The target was a cupin type-2 domain-containing protein from unclassified candidate division NC10.

Target sequence: MIVHISEVEGYEAPGELTRVLRFLVDAERTNMRKLTAVMLELEPGQKTHVASHPAEEIYIILEGHPLVRVGDEERTVGPETVLAIASNEPHQISAPEDKVRCFTVASDPPLVVEARRSWKRVK

Starting minibinder sequence: GKAKFTKADEEEIERQYKIADEIAEKLFKEMVEEAKEAGIELSEEEKEELREEVREAVRWQMQI

Co-folded model of the target and the binder:
Amino acid sequence: MIVHISEVEGYEAPGELTRVLRFLVDAERTNMRKLTAVMLELEPGQKTHVASHPAEEIYIILEGHPLVRVGDEERTVGPETVLAIASNEPHQISAPEDKVRCFTVASDPPLVVEARRSWKRVK
Amino acid sequence: GKAKFTKADEEEIERQYKIADEIAEKLFKEMVEEAKEAGIELSEEEKEELREEVREAVRWQMQI
């Protein structure tokens, strides 16, 4: 599969912390079962939940200047910054200044989950 | 600077897990029923493996 990010529909995450997720690579779109790739988009003032999970993640900041918390580190960073998130390492990403776009790859087991079927779609 | 994740952060993660797990259990049951309607009867071991996979996936998807 080869796709431009603009071709992939976004989902508005429901609940207390609204944000947009684009599921670029997952088992719904491909036969890949061990890796998932997601674009995370935060408008100014938005943030993720504080998260901890077995899946390892790599984030690459593509746009904006997020405040990132990973383990014992907290920094405001810019584009082309890489985050390495170990299994169960606590992390959070916030957009205090500008719109943020992050490309994320996650490991084991990012299954295609129909839980997002009820989420609002965005272009 | 350095940030420390607090006990309050840990409690919020656990609260989010409980919400995600309720969603995951509903999806798991639907997936088992759809398999049965398609003529696939999962063993108890296969069901437990599926339940855990769905739970982990929903937890991750709700947190990203």

All structures and effects described here were predicted by computation, and none was measured by experiment.

The R15N/E56F variant, assessed against the target, showed a loss in predicted affinity. The binder's Arg15, in helix 1, had formed a salt bridge with the target's Glu16, while its Glu56, in helix 2, only grazed the target's Pro54. Asparagine cannot supply that charge, but the variant could not be placed reliably, so the cause remained uncertain.

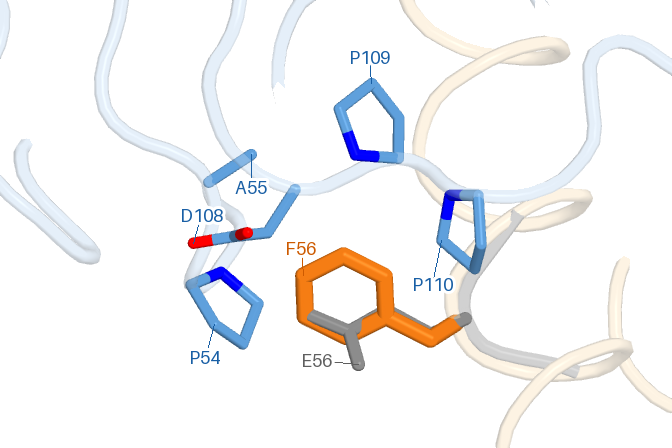
E56F near the target's Pro54, Ala55 and Pro110, with the old side chain in gray, the new one in orange and target residues in blue. Throughout, dashed lines are the polar contacts of just the one model drawn; the description keeps to bonds found in a majority of the models.

In silico, the affinity of the A3G/E12Y/I13L variant declined relative to the starting design. The binder's Ala3 had shared a backbone hydrogen bond with the target's Asp72 and rested against Glu74. Binder Ile13 had touched target Val50, and binder Glu12 had lain near the like-charged target Glu16. No dependable pose emerged to show which change mattered.

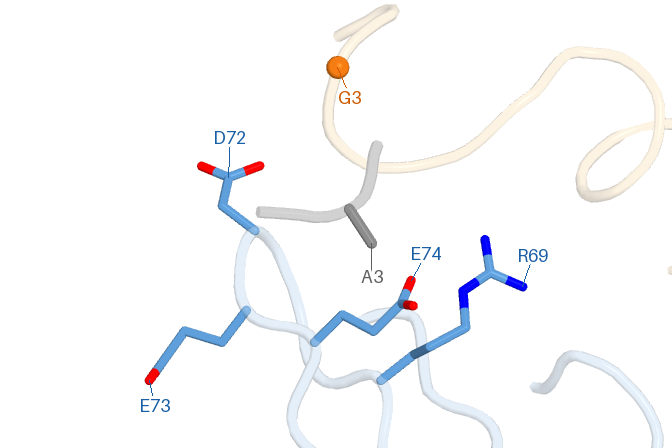
A3G laid onto the earlier pose, beside the target's Asp72 and Glu74.

The R15P/I64G variant was predicted to be affinity-reducing. The binder's terminal Ile64 had lain against the target's Leu21 and Val38, its backbone hydrogen-bonded to Arg19. Glycine offers no side chain for that nonpolar surface, and proline both removes the charge at binder position 15 and tends to disrupt helices. Either could have contributed, though the pose was again unresolved.

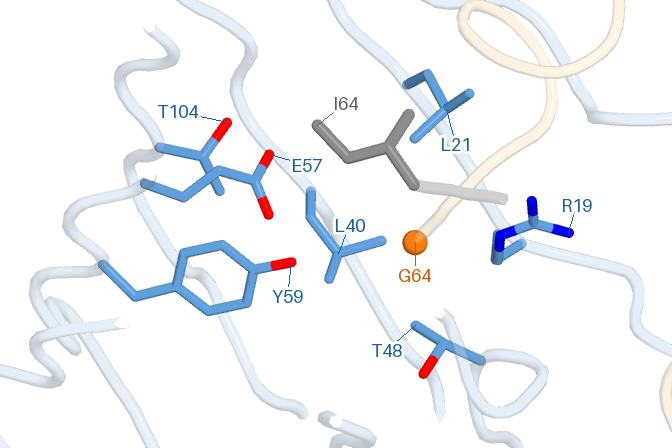
I64G near the target's Arg19, Leu21 and Glu57.

The K4A/F5L/L27I variant showed essentially no change in predicted affinity and was not kept. In the binder's N-terminal loop, Phe5 had nestled among the target's Val50, Arg69, Gly71, Pro90 and His91, whereas leucine met Ser52 and Pro90 in a shifted pose. Binder position 4 stayed peripheral, and Ile27 kept target Ala115 but lost Glu114. New contacts from the binder's Glu12 to the target's His49 and Val50 may have offset the losses.

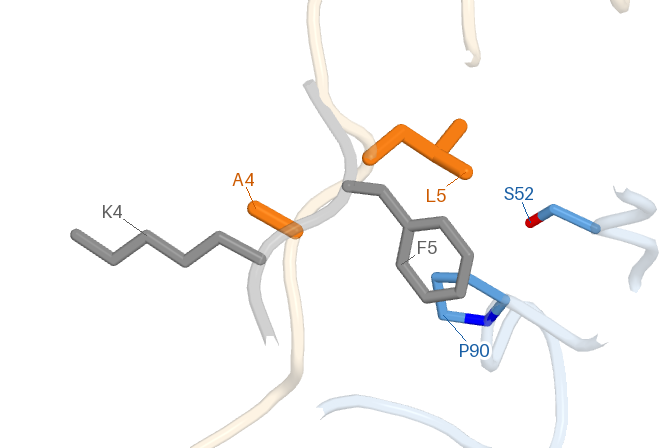
F5L and K4A near the target's Ser52 and Pro90, with the old binder laid onto the new pose.

The computed affinity of the A3F/E53D variant was on par with the starting design, which was retained. The binder's Phe3 preserved the backbone bond to the target's Asp72 and added contacts with Arg69 and Glu73, but binder Asp9 lost its salt bridge to Arg69. Binder Asp53 made no lasting contact. The extra aromatic surface brought no evident net benefit.

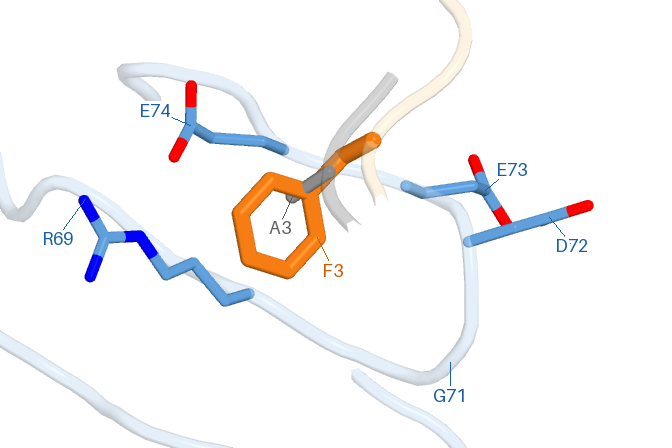
A3F beside the target's Arg69, Asp72, Glu73 and Glu74.

The L27V/E53K/Q61R variant was classed as strongly affinity-reducing in the predictions. The binder's Gln61, in helix 2, had lain against the target's Phe23 and Trp119 and hydrogen-bonded to Arg116. An arginine there would bring a long, charged side chain close to another positive charge. However, the binder's contacts with target Glu114, Ala115 and Leu111 were also at stake, and no credible pose was available to separate these effects.

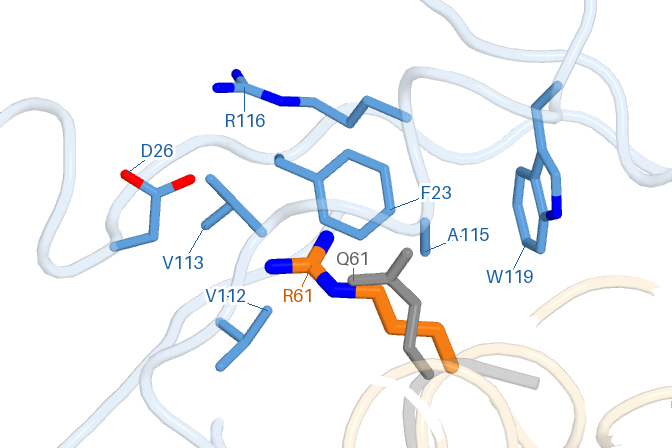
Q61R among the target's Phe23, Arg116 and Trp119.

The Q61V variant showed a large gain in predicted affinity and became the working design. Valine gave up the hydrogen bond to the target's Arg116, kept Phe23 and Trp119, and added Ala115. A compact hydrophobic group probably suited this largely nonpolar site better than an amide did. Elsewhere, the binder's Leu27 and Glu30 engaged the target's Arg117, and binder Gln16 gained a hydrogen bond to target Glu16.

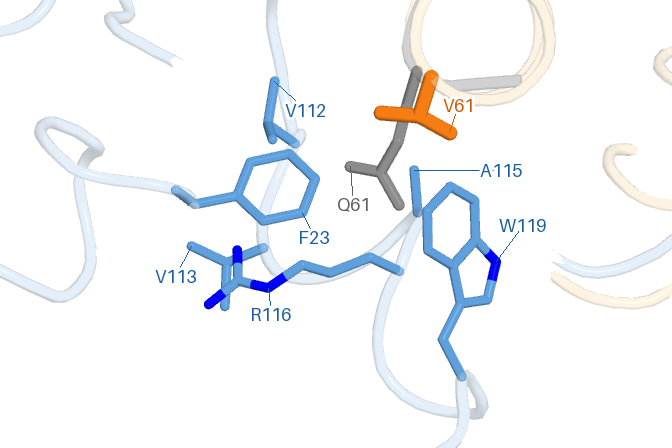
Q61V among the target's Phe23, Ala115, Arg116 and Trp119.

In silico, the affinity of the Q16M/Y17R/V61G variant fell far below that of the working design. The binder's Gly61 barely reached the site valine had filled, and its Met16 could not hydrogen-bond to the target's Glu16. Binder Arg17 retained tyrosine's bond to the backbone of target Ser52. The emptied hydrophobic site was a plausible cause, although it was not tested alone.

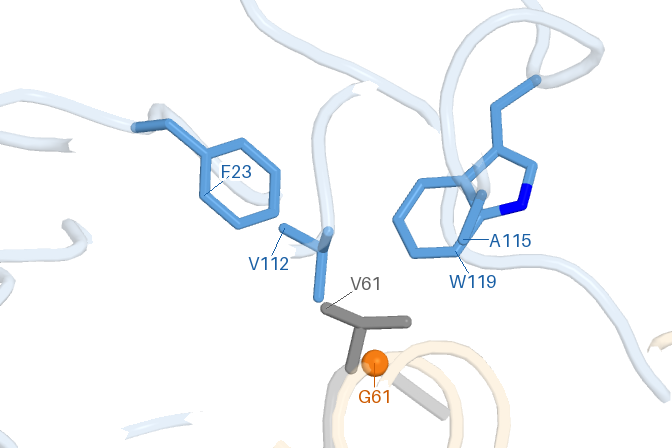
V61G beside the target's Phe23, Val112, Ala115 and Trp119.

The F5L/R15T/L27M variant was predicted to be strongly affinity-reducing. The binder's Leu5 kept only target Pro90 from the aromatic ring's contacts, Thr15 lost the salt bridge to target Glu16, and Met27 exchanged target Arg117 for Glu114 and Ala115. Because F5L had been tolerated in another combination, the loss could not simply be assigned to it.

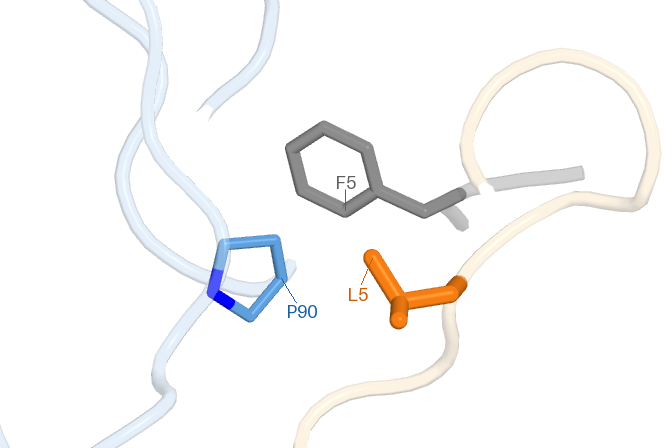
F5L near the target's Pro90, with the old binder laid onto the new pose.

The Q16R/V58L variant showed a large loss in predicted affinity. The binder's Arg16 remained against the target's His49 but lost the hydrogen bond to target Glu16, despite its complementary charge. Binder Leu58 still touched target Ala115, while Val61 no longer did, suggesting that the larger residue crowded its neighbor.

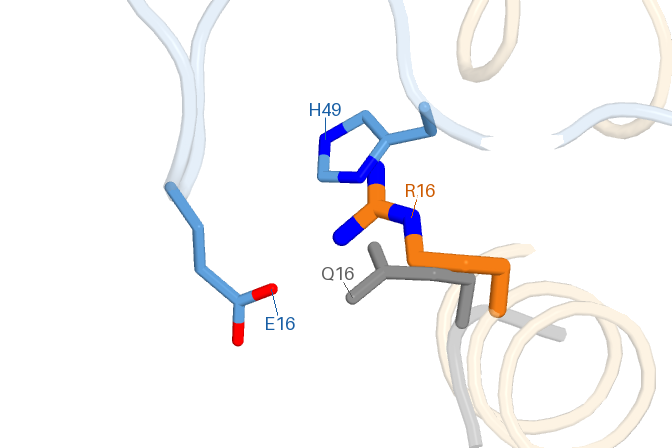
Q16R beside the target's Glu16 and His49.

The modelled affinity of the D9L/I13H/I19V variant declined sharply from the working design. The binder's Leu9 kept contact with the target's Val50 but could not form the salt bridge to Arg69. Binder His13 replaced isoleucine's packing against target Val50 and Ser52 with a hydrogen bond to the Val50 backbone, and binder position 19 remained marginal. That new bond apparently did not compensate for the lost charge pairing and packing.

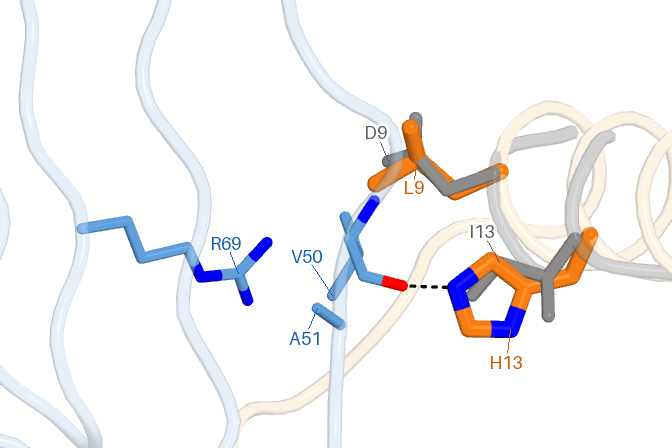
I13H and D9L near the target's Val50 and Arg69, with the old binder laid onto the new pose.

The I64Q variant was computed to be affinity-neutral and was set aside. The binder's Gln64 retained the backbone bond to the target's Arg19 and the contact with Leu21, while trading Val38 for a hydrogen bond to Glu57. This site, with both polar and nonpolar groups, seemed to accept either chemistry.

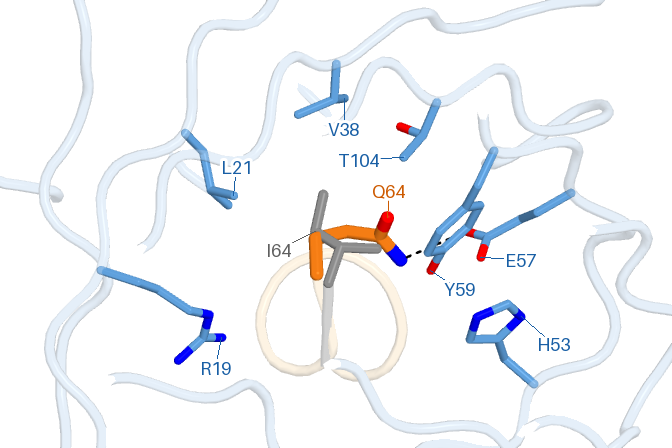
I64Q among the target's Arg19, Leu21, Val38 and Glu57.

The A3G/E30P/M31I variant, assessed against the target, showed a large predicted loss in affinity. The binder's Gly3 lost the backbone bond to target Asp72, and its Ile31 lost methionine's contact with target Glu114. Pro30 removed a salt bridge to the target's Arg117, and the binder's Leu27 and Glu34 also let go of that arginine, as might be expected if proline distorted helix 1.

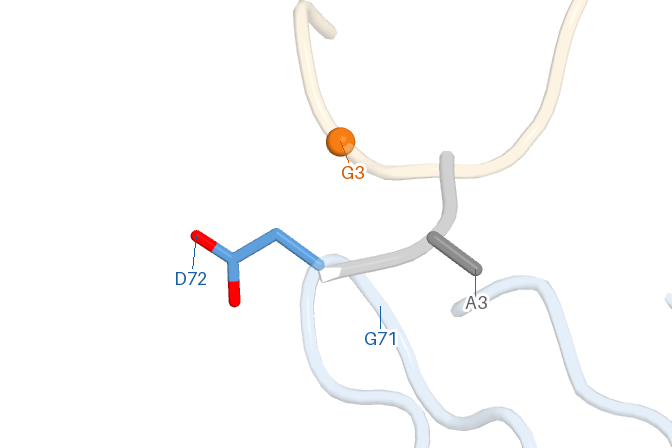
A3G near the target's Gly71 and Asp72, with the old binder laid onto the new pose.

In silico, the affinity of the Y17H/E53D variant improved over the working design, and both substitutions were carried forward. The binder's His17 preserved the hydrogen bond to the backbone of target Ser52, and the shorter Asp53 touched target Pro110 as well as Leu111. These modest differences did not clearly explain the gain, particularly as E53D had earlier appeared in a neutral variant.

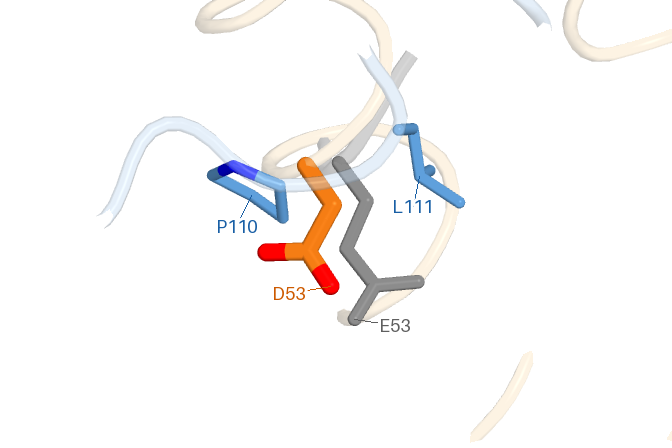
E53D beside the target's Pro110 and Leu111.

The K2E/I13V/A57I variant was predicted to be strongly affinity-reducing. The binder's Ile57 reached the target's Pro109, Val112 and Ala115 in addition to Leu111, but binder Asp53 lost Pro110 and Leu111. The branched side chain may have been too bulky for this close approach of helix 2. Binder Val13 also lost target Ser52, and Glu2 lost lysine's faint contact with target Asp72.

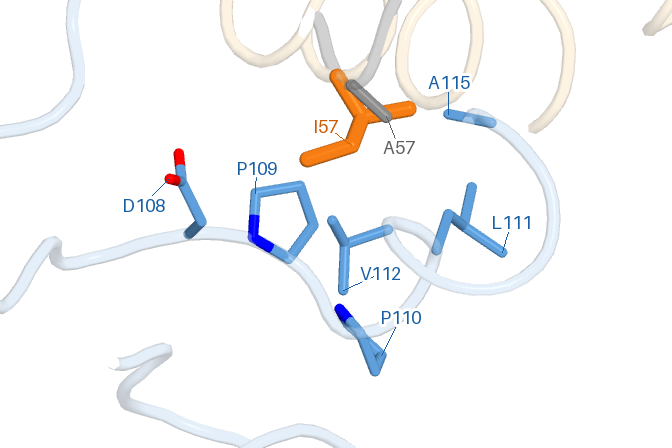
A57I among the target's Pro109, Leu111, Val112 and Ala115.

The I13V/E34D/D53S variant showed a large drop in predicted affinity. Each substitution shortened a binder side chain. Val13 kept the target's Val50 but not Ser52, Asp34 no longer formed a salt bridge to target Arg117, and Ser53 only skimmed target Pro110 and Leu111. Reach therefore seemed to matter even where the chemistry was conserved.

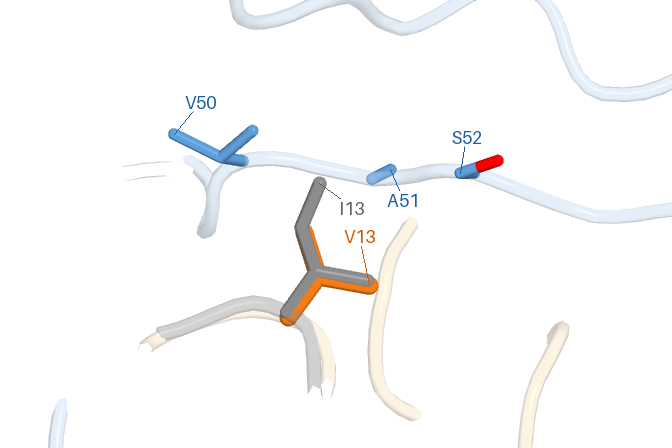
I13V beside the target's Val50, Ala51 and Ser52.

The computed affinity of the F5S/E30R/E56D variant was far below that of the working design. The binder's Ser5 abandoned nearly all the surface that phenylalanine had covered, and Arg30 replaced a salt bridge to the target's Arg117 with a like charge that made no stable contact. Binder Asp56 gave up only glancing contacts, making the other substitutions the likelier causes.

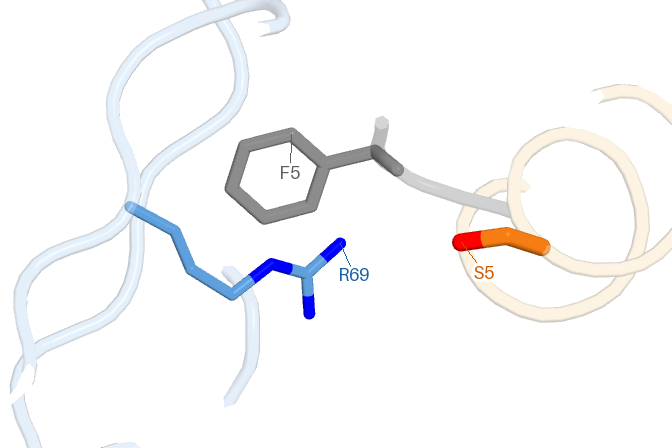
F5S near the target's Arg69, with the old binder laid onto the new pose.

The V54M/A57G/I64Q variant was predicted to be affinity-enhancing, and all three substitutions were kept. The binder's Met54 settled against the target's Leu111 and Ala115, where valine had scarcely reached Leu111. Binder Gly57 gave up alanine's contact with Leu111, perhaps making room for the methionine, and Gln64 again bonded to target Glu57. Since I64Q alone had been neutral in an earlier background, the gain probably involved the helix 2 pair.

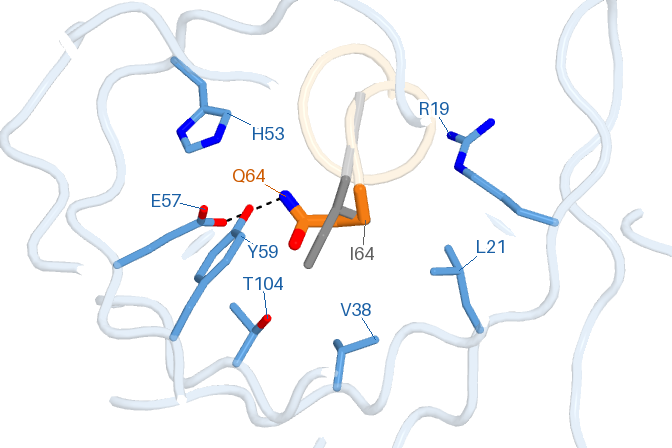
I64Q among the target's Arg19, Leu21, Val38 and Glu57.

This variant was the best overall, with a confidently modelled interface and a predicted affinity far above that of the starting design. It carried Y17H, E53D, V54M, A57G, Q61V and I64Q.

Final sequence: GKAKFTKADEEEIERQHKIADEIAEKLFKEMVEEAKEAGIELSEEEKEELREDMREGVRWVMQQ

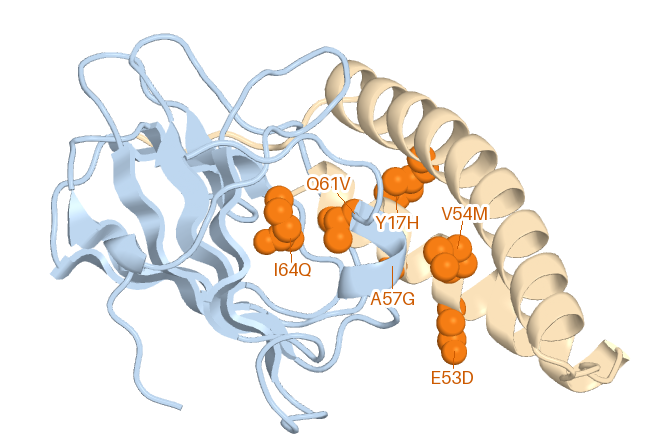
The final complex, with the target in pale blue, the binder in pale orange and side chains that differ from the start as orange spheres.

The predictions favored, most clearly, a compact hydrophobic residue at binder position 61, facing the target's Val112, Ala115 and Trp119. Next to it, the binder's Trp60 lay among target Thr36, Val38, His53 and Ala106 and bonded to Glu57, though its role was never tested by substitution. The favored helix 2 also combined a long nonpolar residue at 54, a minimal one at 57 and aspartate at 53 along the surface around target Leu111. The binder's position 64 accepted isoleucine or glutamine.

Elsewhere in the binder, the predictions favored keeping a large hydrophobic residue at 5 and isoleucine at 13 around target Val50, with hydrogen-bonding side chains at 16 and 17. They also favored complementary charges with enough reach: binder Asp9 for target Arg69, Arg15 for target Glu16, and Glu30 and Glu34 for target Arg117. The changes to avoid, inferred from combined substitutions, were prolines within helix 1, glycine at 3, 61 or 64, added bulk at 57 or 58, and positive charge facing the target's Arg116 or Arg117.